# A nanobody interface with a DUF4258 domain-containing protein

## The starting design

The target is a DUF4258 domain-containing protein from Rhodospirillaceae, and the binder is a nanobody (VHH). All structures and mutation effects here come from computation, with no experimental measurement.

Target sequence: MARRNVPTPIFPAHTKRLHALVSAHDCGFKYTFHALEEMTKADILRNDVEYVLRRATVQKVEQNQFEETWNCVGSDMDERRLEIVVVAYEREIKIKIITAWVRRP

Starting nanobody: DVQLVESGGGSVQAGGSLRLSCAASGRTRWADEEAWFRQAPGKEREFVVAIDWHRGRTSYADSVKGRFTISVDNAKDTVYLQMNSLKPEDTAVYYCAAQGWDLPQNEEKLYWGLGTQVTVSS

Backbone model:
């Protein structure tokens, strides 16, 4: 019997919505200045983010006083585990990248 | 269109203070986030600080934390950078930047000012 990853809360409905959004034709990706700074520190490229988000699972959904954020977790092409915090604008077919980092095991 | 005009640069002795201003004209409501970057001679442009225009959330580069403070005056559509305890290493051209989403065009917009010189003498 193959052991899978330790169970982590996942959000299947949000994950499906994420994949539908980022796979849409002309999905717009917006990066905050904070996200770009954190990505530079971790050598995360925009293409890495897009690759991961098409395959990620949503593992946290939070409300703050301004917006709902999704923490999306997945592997890039170098098998690094990335966590990417996003805001989805499904009606506008765009996604805002709030921050990204390489997860530790 | 948005135009960004920096002011408040100048020369100061180490340990001194300066306040930079970034005034926006045109459709400032396009900007979701404004930031300051700086570029010293012979170096790449580096991030200094960003602020969410509507929510006030800030993010500072480690090199300026505790010394620099960003603030906004919504009535004047102006962003300020208060720079205290200045060091010679802070000498650079400081650029204001604004980033937002143009919903009718479904397009990210990014605007840069022309820059203002800050010189810190030992």
């Amino acid at each position: 019997m193959a052991r899978r990853n330790v169970p982590t809360p996942i959000f299947p409905a949000h994950t499906k919505r994420l994949h539908a959004l980022v796979s849409a034709h002309d999905c717009g990706f917006k990066y905050t200045f904070h996200a770009l700074e954190e990505m530079t520190k971790a050598d995360i490229l925009r293409n890495d983010v897009e690759y991961v988000l098409r395959r990620a699972t949503v593992q946290k959904v939070e409300q703050n006083q301004f917006e709902e954020t999704w923490n999306c977790v997945g592997s890039d092409m170098d098998e690094r585990r990335l966590e990417i915090v996003v805001v989805a604008y499904e009606r506008e077919i765009k996604i805002k990248i709030i921050t990204a980092w390489v997860r530790r095991p | 269109d948005v135009q960004l005009v920096e002011s408040g640069g100048g020369s100061v002795q180490a340990g001194g203070s300066l306040r930079l201003s970034c005034a926006a004209s045109g459709r400032t409501r396009w900007a979701d986030e404004e930031a300051w970057f700086r570029q010293a001679p012979g170096k790449e442009r580096e991030f200094v600080v960003a602020i969410d225009w509507h929510r006030g959330r800030t993010s500072y580069a480690d090199s300026v934390k505790g010394r620099f403070t960003i603030s906004v005056d919504n009535a004047k559509d102006t962003v300020y950078l208060q720079m205290n305890s200045l060091k010679p290493e802070d000498t650079a051209v400081y650029y204001c930047a604004a980033q937002g989403w143009d919903l009718p065009q479904n397009e990210e917009k990014l605007y840069w000012g022309l820059g203002t010189q800050v010189t810190v003498s030992s």

Residues are numbered sequentially along each chain, without an antibody numbering scheme.

The nanobody surrounds the target's helical F33 with E33 and A35 from CDR1, framework F37, A50 from CDR2, and A97, Q99 and L110 from CDR3. Binder D32 forms a salt bridge with target K30 on the preceding strand, where binder W101 and E108 also rest. In CDR2, R55 reaches the target's F66–E67 loop and S59 hydrogen-bonds to target H34.

Mutations always refer to the nanobody. Each mutant is built on and compared with the parent sequence, the best design up to that point.

## The CDRs around the target's helix and loop

Predicted binding to the target, given D32→E + E33→T, drops. Binder D32 pairs with target K30, and binder E33 hydrogen-bonds to the backbone of target F33. The mutant has no reliable pose, but a short, branched threonine may be unable to replace that bond.

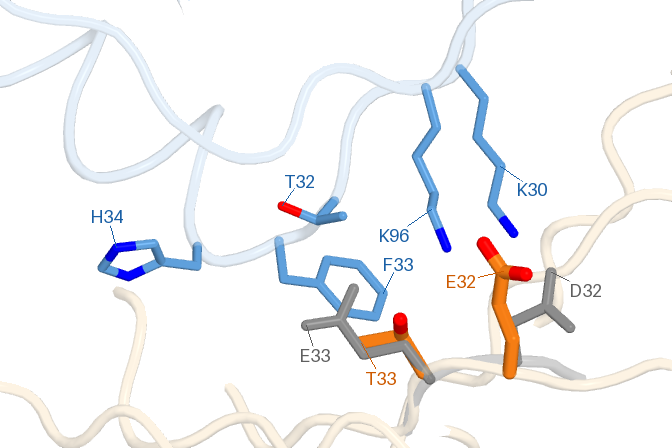
D32→E and E33→T, overlaid on the parent pose near target K30, T32 and F33, with old side chains gray, new ones orange and target residues blue. Each close-up shows one of several predicted models, with close polar atoms joined by dashes; a bond that most other predictions lack is treated as absent in the text.

As a variant of the parent sequence, A50→I + G100→N is a weaker predicted binder. Binder A50 touches target F33, while G100 in CDR3 only grazes target K30. Both side chains grow and no dependable pose emerges, which suggests crowding.

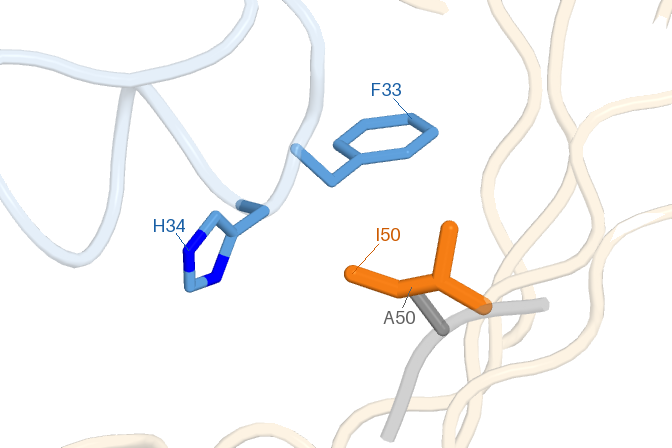
A50→I beside target F33 and H34.

R55→D + E108→Q has essentially no effect on predicted binding. Binder position 55 trades its salt bridge with target E67 for one with target K96, which binder D52 also gains, but the new aspartate lies near E67's like charge. Binder Q108 adds a hydrogen bond to the backbone of target Y31. Gains and costs may cancel, and the parent stays.

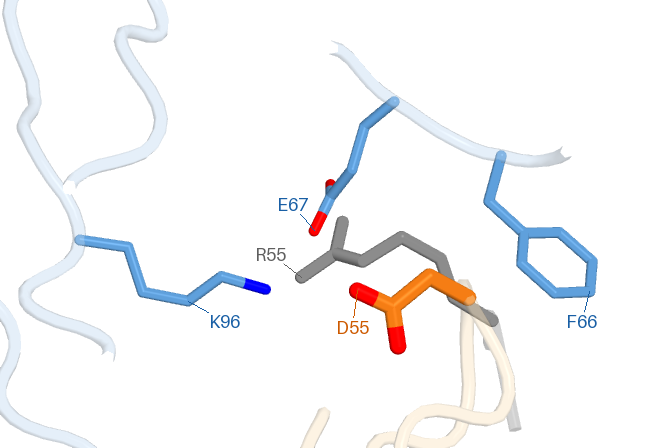
R55→D with target F66, E67 and K96, the old binder overlaid on the new pose.

A35→M + G100→K, when placed in the parent sequence, shifts computed binding unfavorably. No convincing complex is modelled. Methionine may overfill the space binder A35 occupies beside target F33, or lysine at 100 may be repelled by target K30.

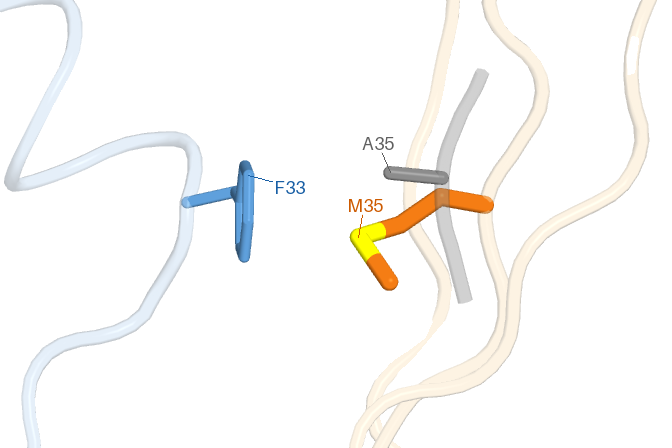
A35→M next to target F33.

## The target's K30–Y31 strand

Predicted binding, given Q99→L + E108→Q, rises sharply. Binder Q99 hydrogen-bonds to the backbone of target Y31. Leucine gives up that bond and extends its contact from target F33 to T32 and L36, while binder Q108 supplies an amide bond to the Y31 backbone. Binder D52 also pairs with target K96, though the S59 bond to target H34 is lost.

The likely benefit is a division of labor, with leucine covering hydrophobic surface and glutamine satisfying the strand. Neither mutation is tested alone, and both enter the parent sequence.

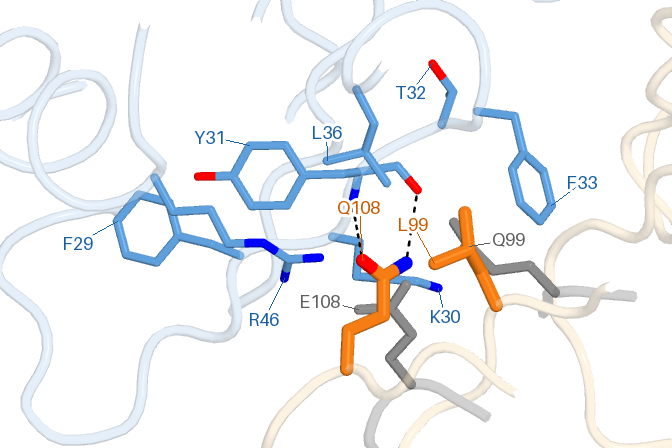
Q99→L and E108→Q among target K30, Y31, T32, F33 and L36.

The A35→M + Q108→W mutant is expected to be a much weaker binder, and it lacks a credible pose. Tryptophan removes the amide that bonds to target Y31, and methionine again adds bulk beside target F33. Either could be responsible.

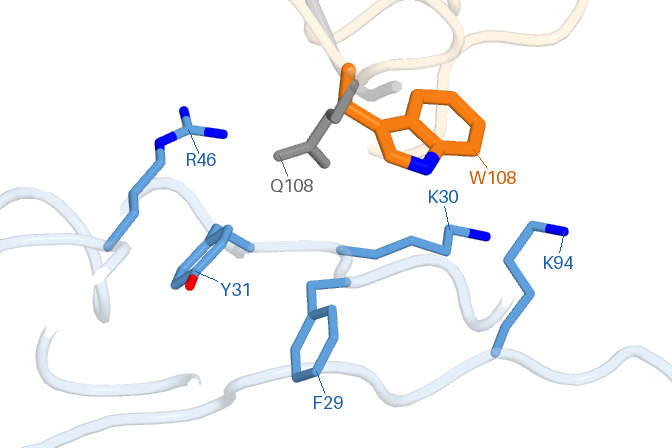
Q108→W overlaid on the parent pose near target K30, Y31 and R46.

D32→E + E34→Q leaves modelled binding about unchanged and is not kept. Binder E32 preserves the salt bridge to target K30, and binder position 34 remains marginal to target F33. Either acid seems to serve at 32, which points to E33→T as the likelier problem in the earlier pairing.

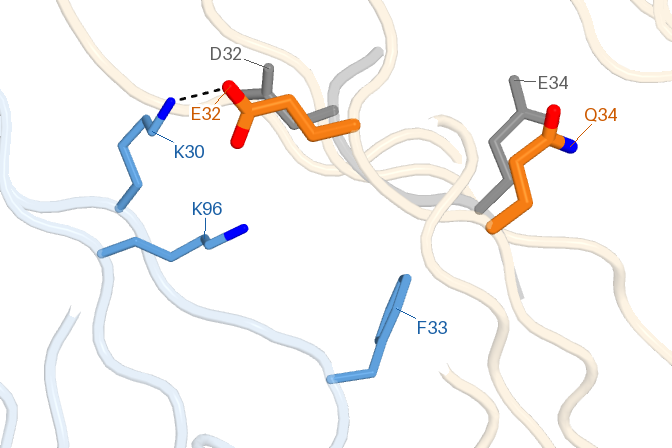
D32→E and E34→Q with target K30 and F33.

## CDR2 and the F66–E67 loop

Placing E33→W + R55→M in the parent sequence shifts predicted binding strongly for the worse. No pose can be trusted. Methionine cannot form the salt bridge to target E67, but R55→D gives that up with little consequence, so suspicion falls on the large ring replacing binder E33 against the target's helix.

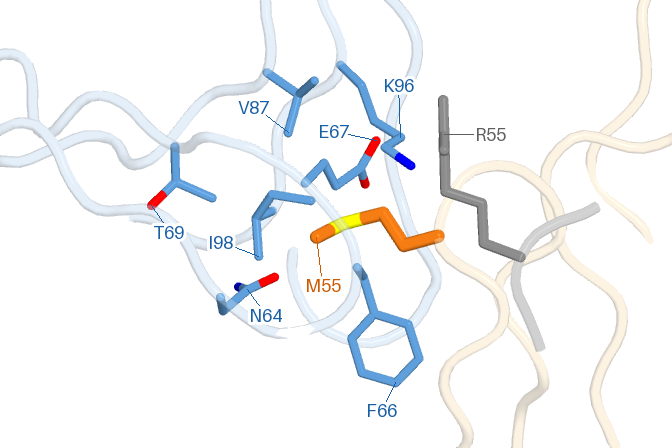
R55→M overlaid on the parent pose near target F66, E67 and K96.

Computed binding, given R55→N + N106→R, stays level, so the parent stands. Binder N55 contacts target F66 and hydrogen-bonds to E67. In CDR3, R106 turns a glancing contact with target D26 into a salt bridge and a backbone hydrogen bond. These exposed pairings may gain little over contact with water.

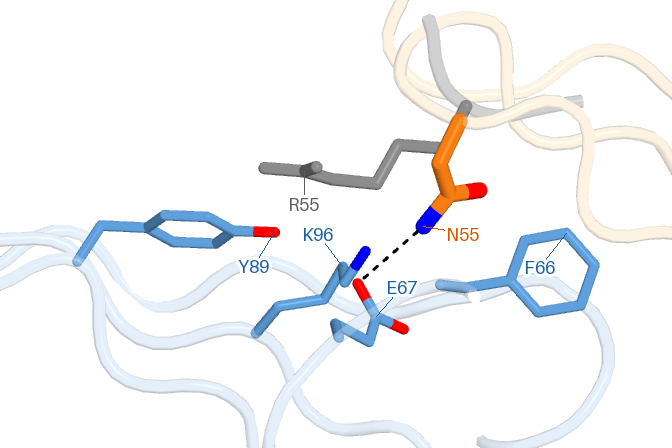
R55→N beside target F66, E67 and K96.

## The contacts with K30 and F33

As a variant of the parent sequence, D32→Y + A97→Y is a far weaker predicted binder. One tyrosine removes the charge facing target K30, and the other puts a ring where binder A97 meets target F33. Without a reliable pose, lost charge and crowding cannot be told apart.

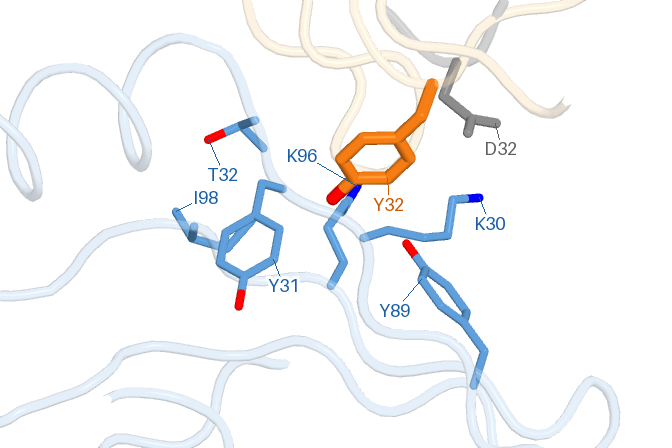
D32→Y overlaid on the parent pose near target K30, Y31 and T32.

D32→S + L99→I greatly weakens predicted binding, leaving no well-defined complex. Serine cannot make the salt bridge to target K30. Isoleucine branches closer to the backbone than leucine and may fit poorly against target F33 and L36.

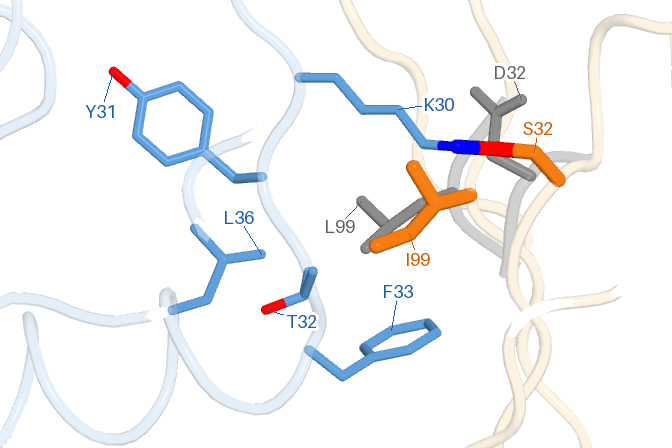
D32→S and L99→I with target K30, T32, F33 and L36.

A97→P + N106→D, when placed in the parent sequence, moves computed binding far in the unfavorable direction. The pose is uncertain. Proline may distort the base of CDR3 beside target F33, and aspartate at 106 brings a like charge toward target D26.

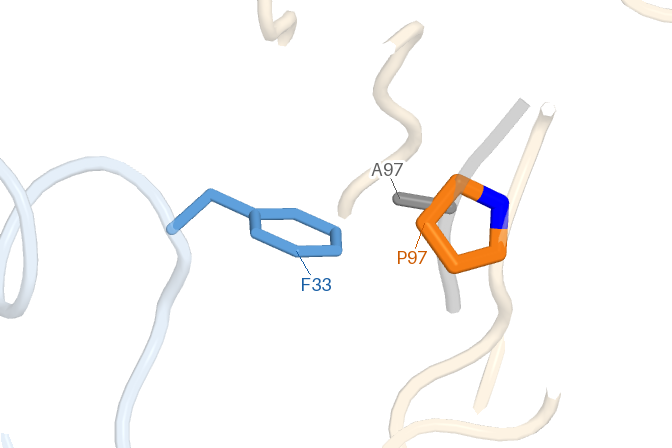
A97→P beside target F33.

## The helix and its charged neighbors

Predicted binding, given R55→G + L110→E, holds roughly steady, and the parent is retained. Glycine hardly reaches target F66, and binder R57 loses its salt bridge with target E67. Binder position 110 leaves target F33 to contact L36 and pair with R46, which may offset those losses.

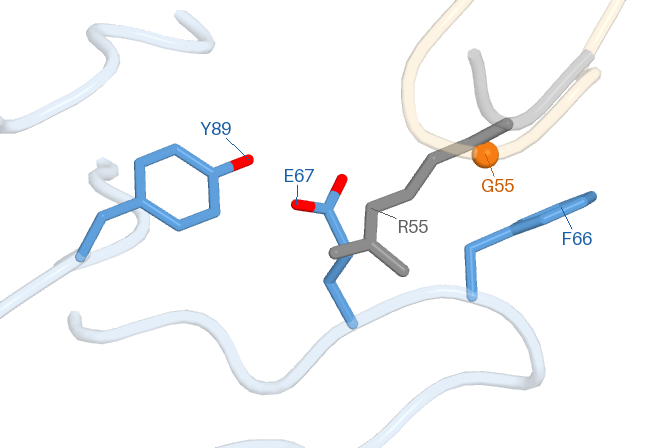
R55→G near target F66 and E67.

The E33→D + R55→T mutant is a stronger predicted binder than the parent sequence. Binder D33 keeps the backbone hydrogen bond to target F33 with a shorter side chain. Binder T55 lies against target F66 and E67 without putting a positive charge near K96, and binder S59 regains its bond to target H34. A snugger fit is plausible, though credit cannot be divided. Both mutations carry forward.

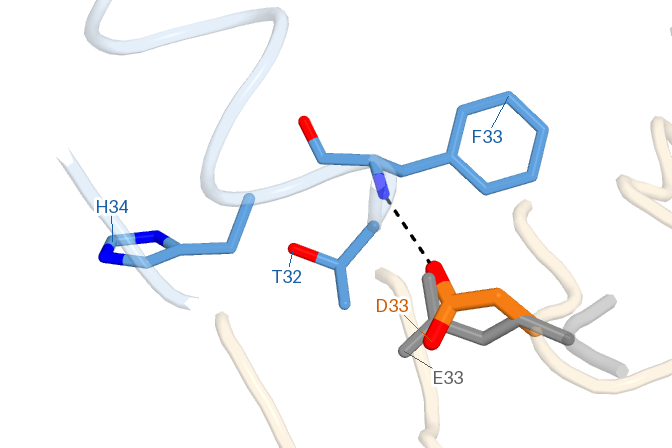
E33→D with target T32, F33 and H34.

## CDR3 and the pocket for F33

A98→L + G100→A improves predicted binding, and both join the parent sequence. Binder L98 only brushes target F33, as alanine does, and position 100 has no stable target contact before or after. Binder R57 regains contact with target F66, but the contacts explain little. The pair may steady CDR3.

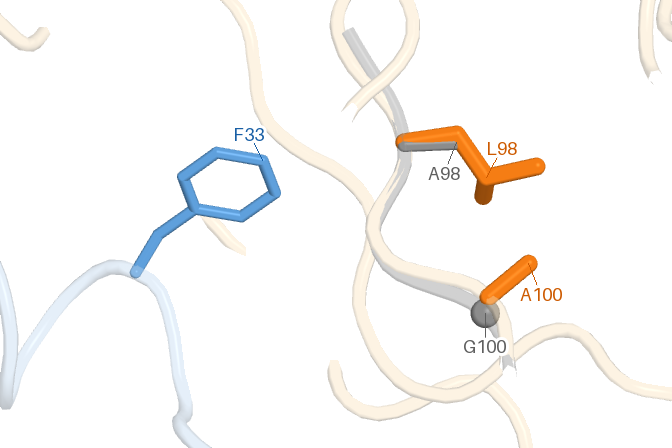
A98→L and G100→A near target F33.

In the parent sequence, L98→K + Q108→Y shifts modelled binding very unfavorably. No dependable pose remains. Tyrosine, like tryptophan, lacks the amide that bonds to target Y31, while lysine may disturb packing at the base of CDR3.

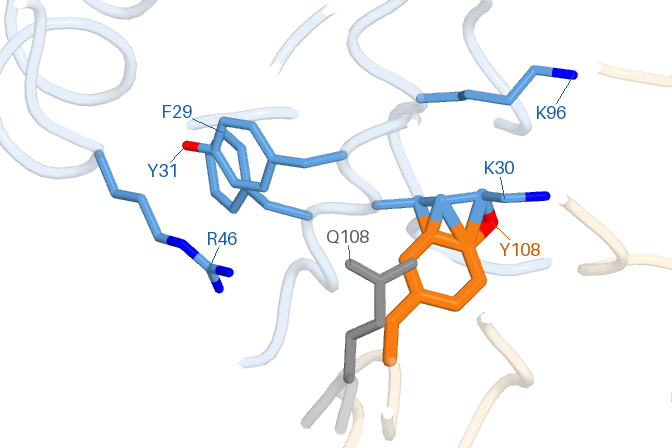
Q108→Y near target K30, Y31 and R46.

Predicted binding, given A35→I + A97→V, drops steeply. Binder I35 still touches target F33 and framework F47 now reaches it, but binder V97 and D33 no longer pack against it. The branched side chains probably displace the ring from its seat.

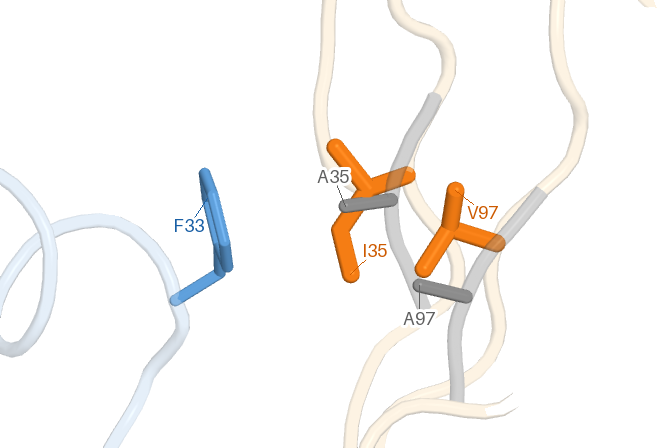
A35→I and A97→V around target F33.

Compared with the parent sequence, R57→M + L99→Y is expected to be a much weaker binder. Binder M57 gives up target F66 and the E67 salt bridge for contacts with H34 and I98. Binder Y99 retains target F33 and L36 and gains a backbone hydrogen bond involving K30. However, the pose shifts, and binder D32, T55 and A97 lose their packing on target K30, F66 and F33, respectively. The new contacts apparently cannot compensate.

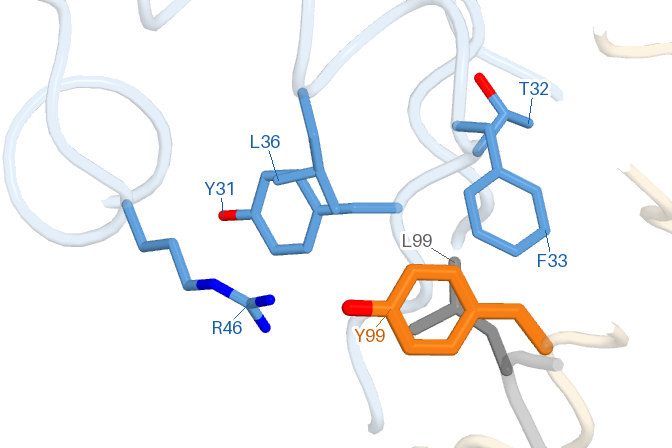
L99→Y among target T32, F33 and L36.

## The resulting complex

The best design carries E33→D + R55→T + A98→L + Q99→L + G100→A + E108→Q. Its interface is modelled with confidence, and its predicted binding is far better than the starting design's.

Final nanobody: DVQLVESGGGSVQAGGSLRLSCAASGRTRWADDEAWFRQAPGKEREFVVAIDWHTGRTSYADSVKGRFTISVDNAKDTVYLQMNSLKPEDTAVYYCALLAWDLPQNEQKLYWGLGTQVTVSS

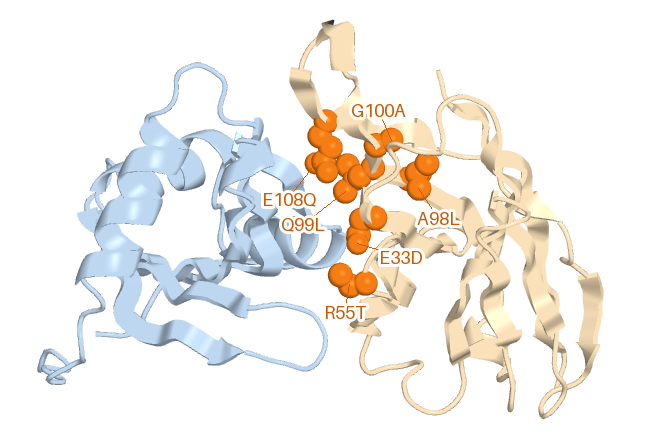
The final complex, with the target pale blue, the binder pale orange and side chains that differ from the start as orange spheres.

## What this target wants from a binder

The predictions favor a close-fitting hydrophobic pocket for target F33, with small alanines at binder 35, 50 and 97, flanked by F37 and L110, and leucine at 99 extending to target L36. Around it, they favor an acid at binder 32 for target K30, aspartate at 33 for the target's F33 backbone, and glutamine at 108 for its Y31 backbone. Binder W101 covers target K30 and K94, although it is never varied.

Toward the target's loop, the favored arrangement has binder D52 pairing with K96, R57 pairing with E67, and threonine at the fairly tolerant position 55. Within CDR3, leucine at 98 with alanine at 100 is preferred.

The predictions discourage enlarging the pocket alanines, removing the charge at 32, and placing aromatic rings at 33, 99 or 108. Extra salt bridges at the rim bring no clear gain. Because every mutant changes a pair of positions, these individual preferences remain inferences.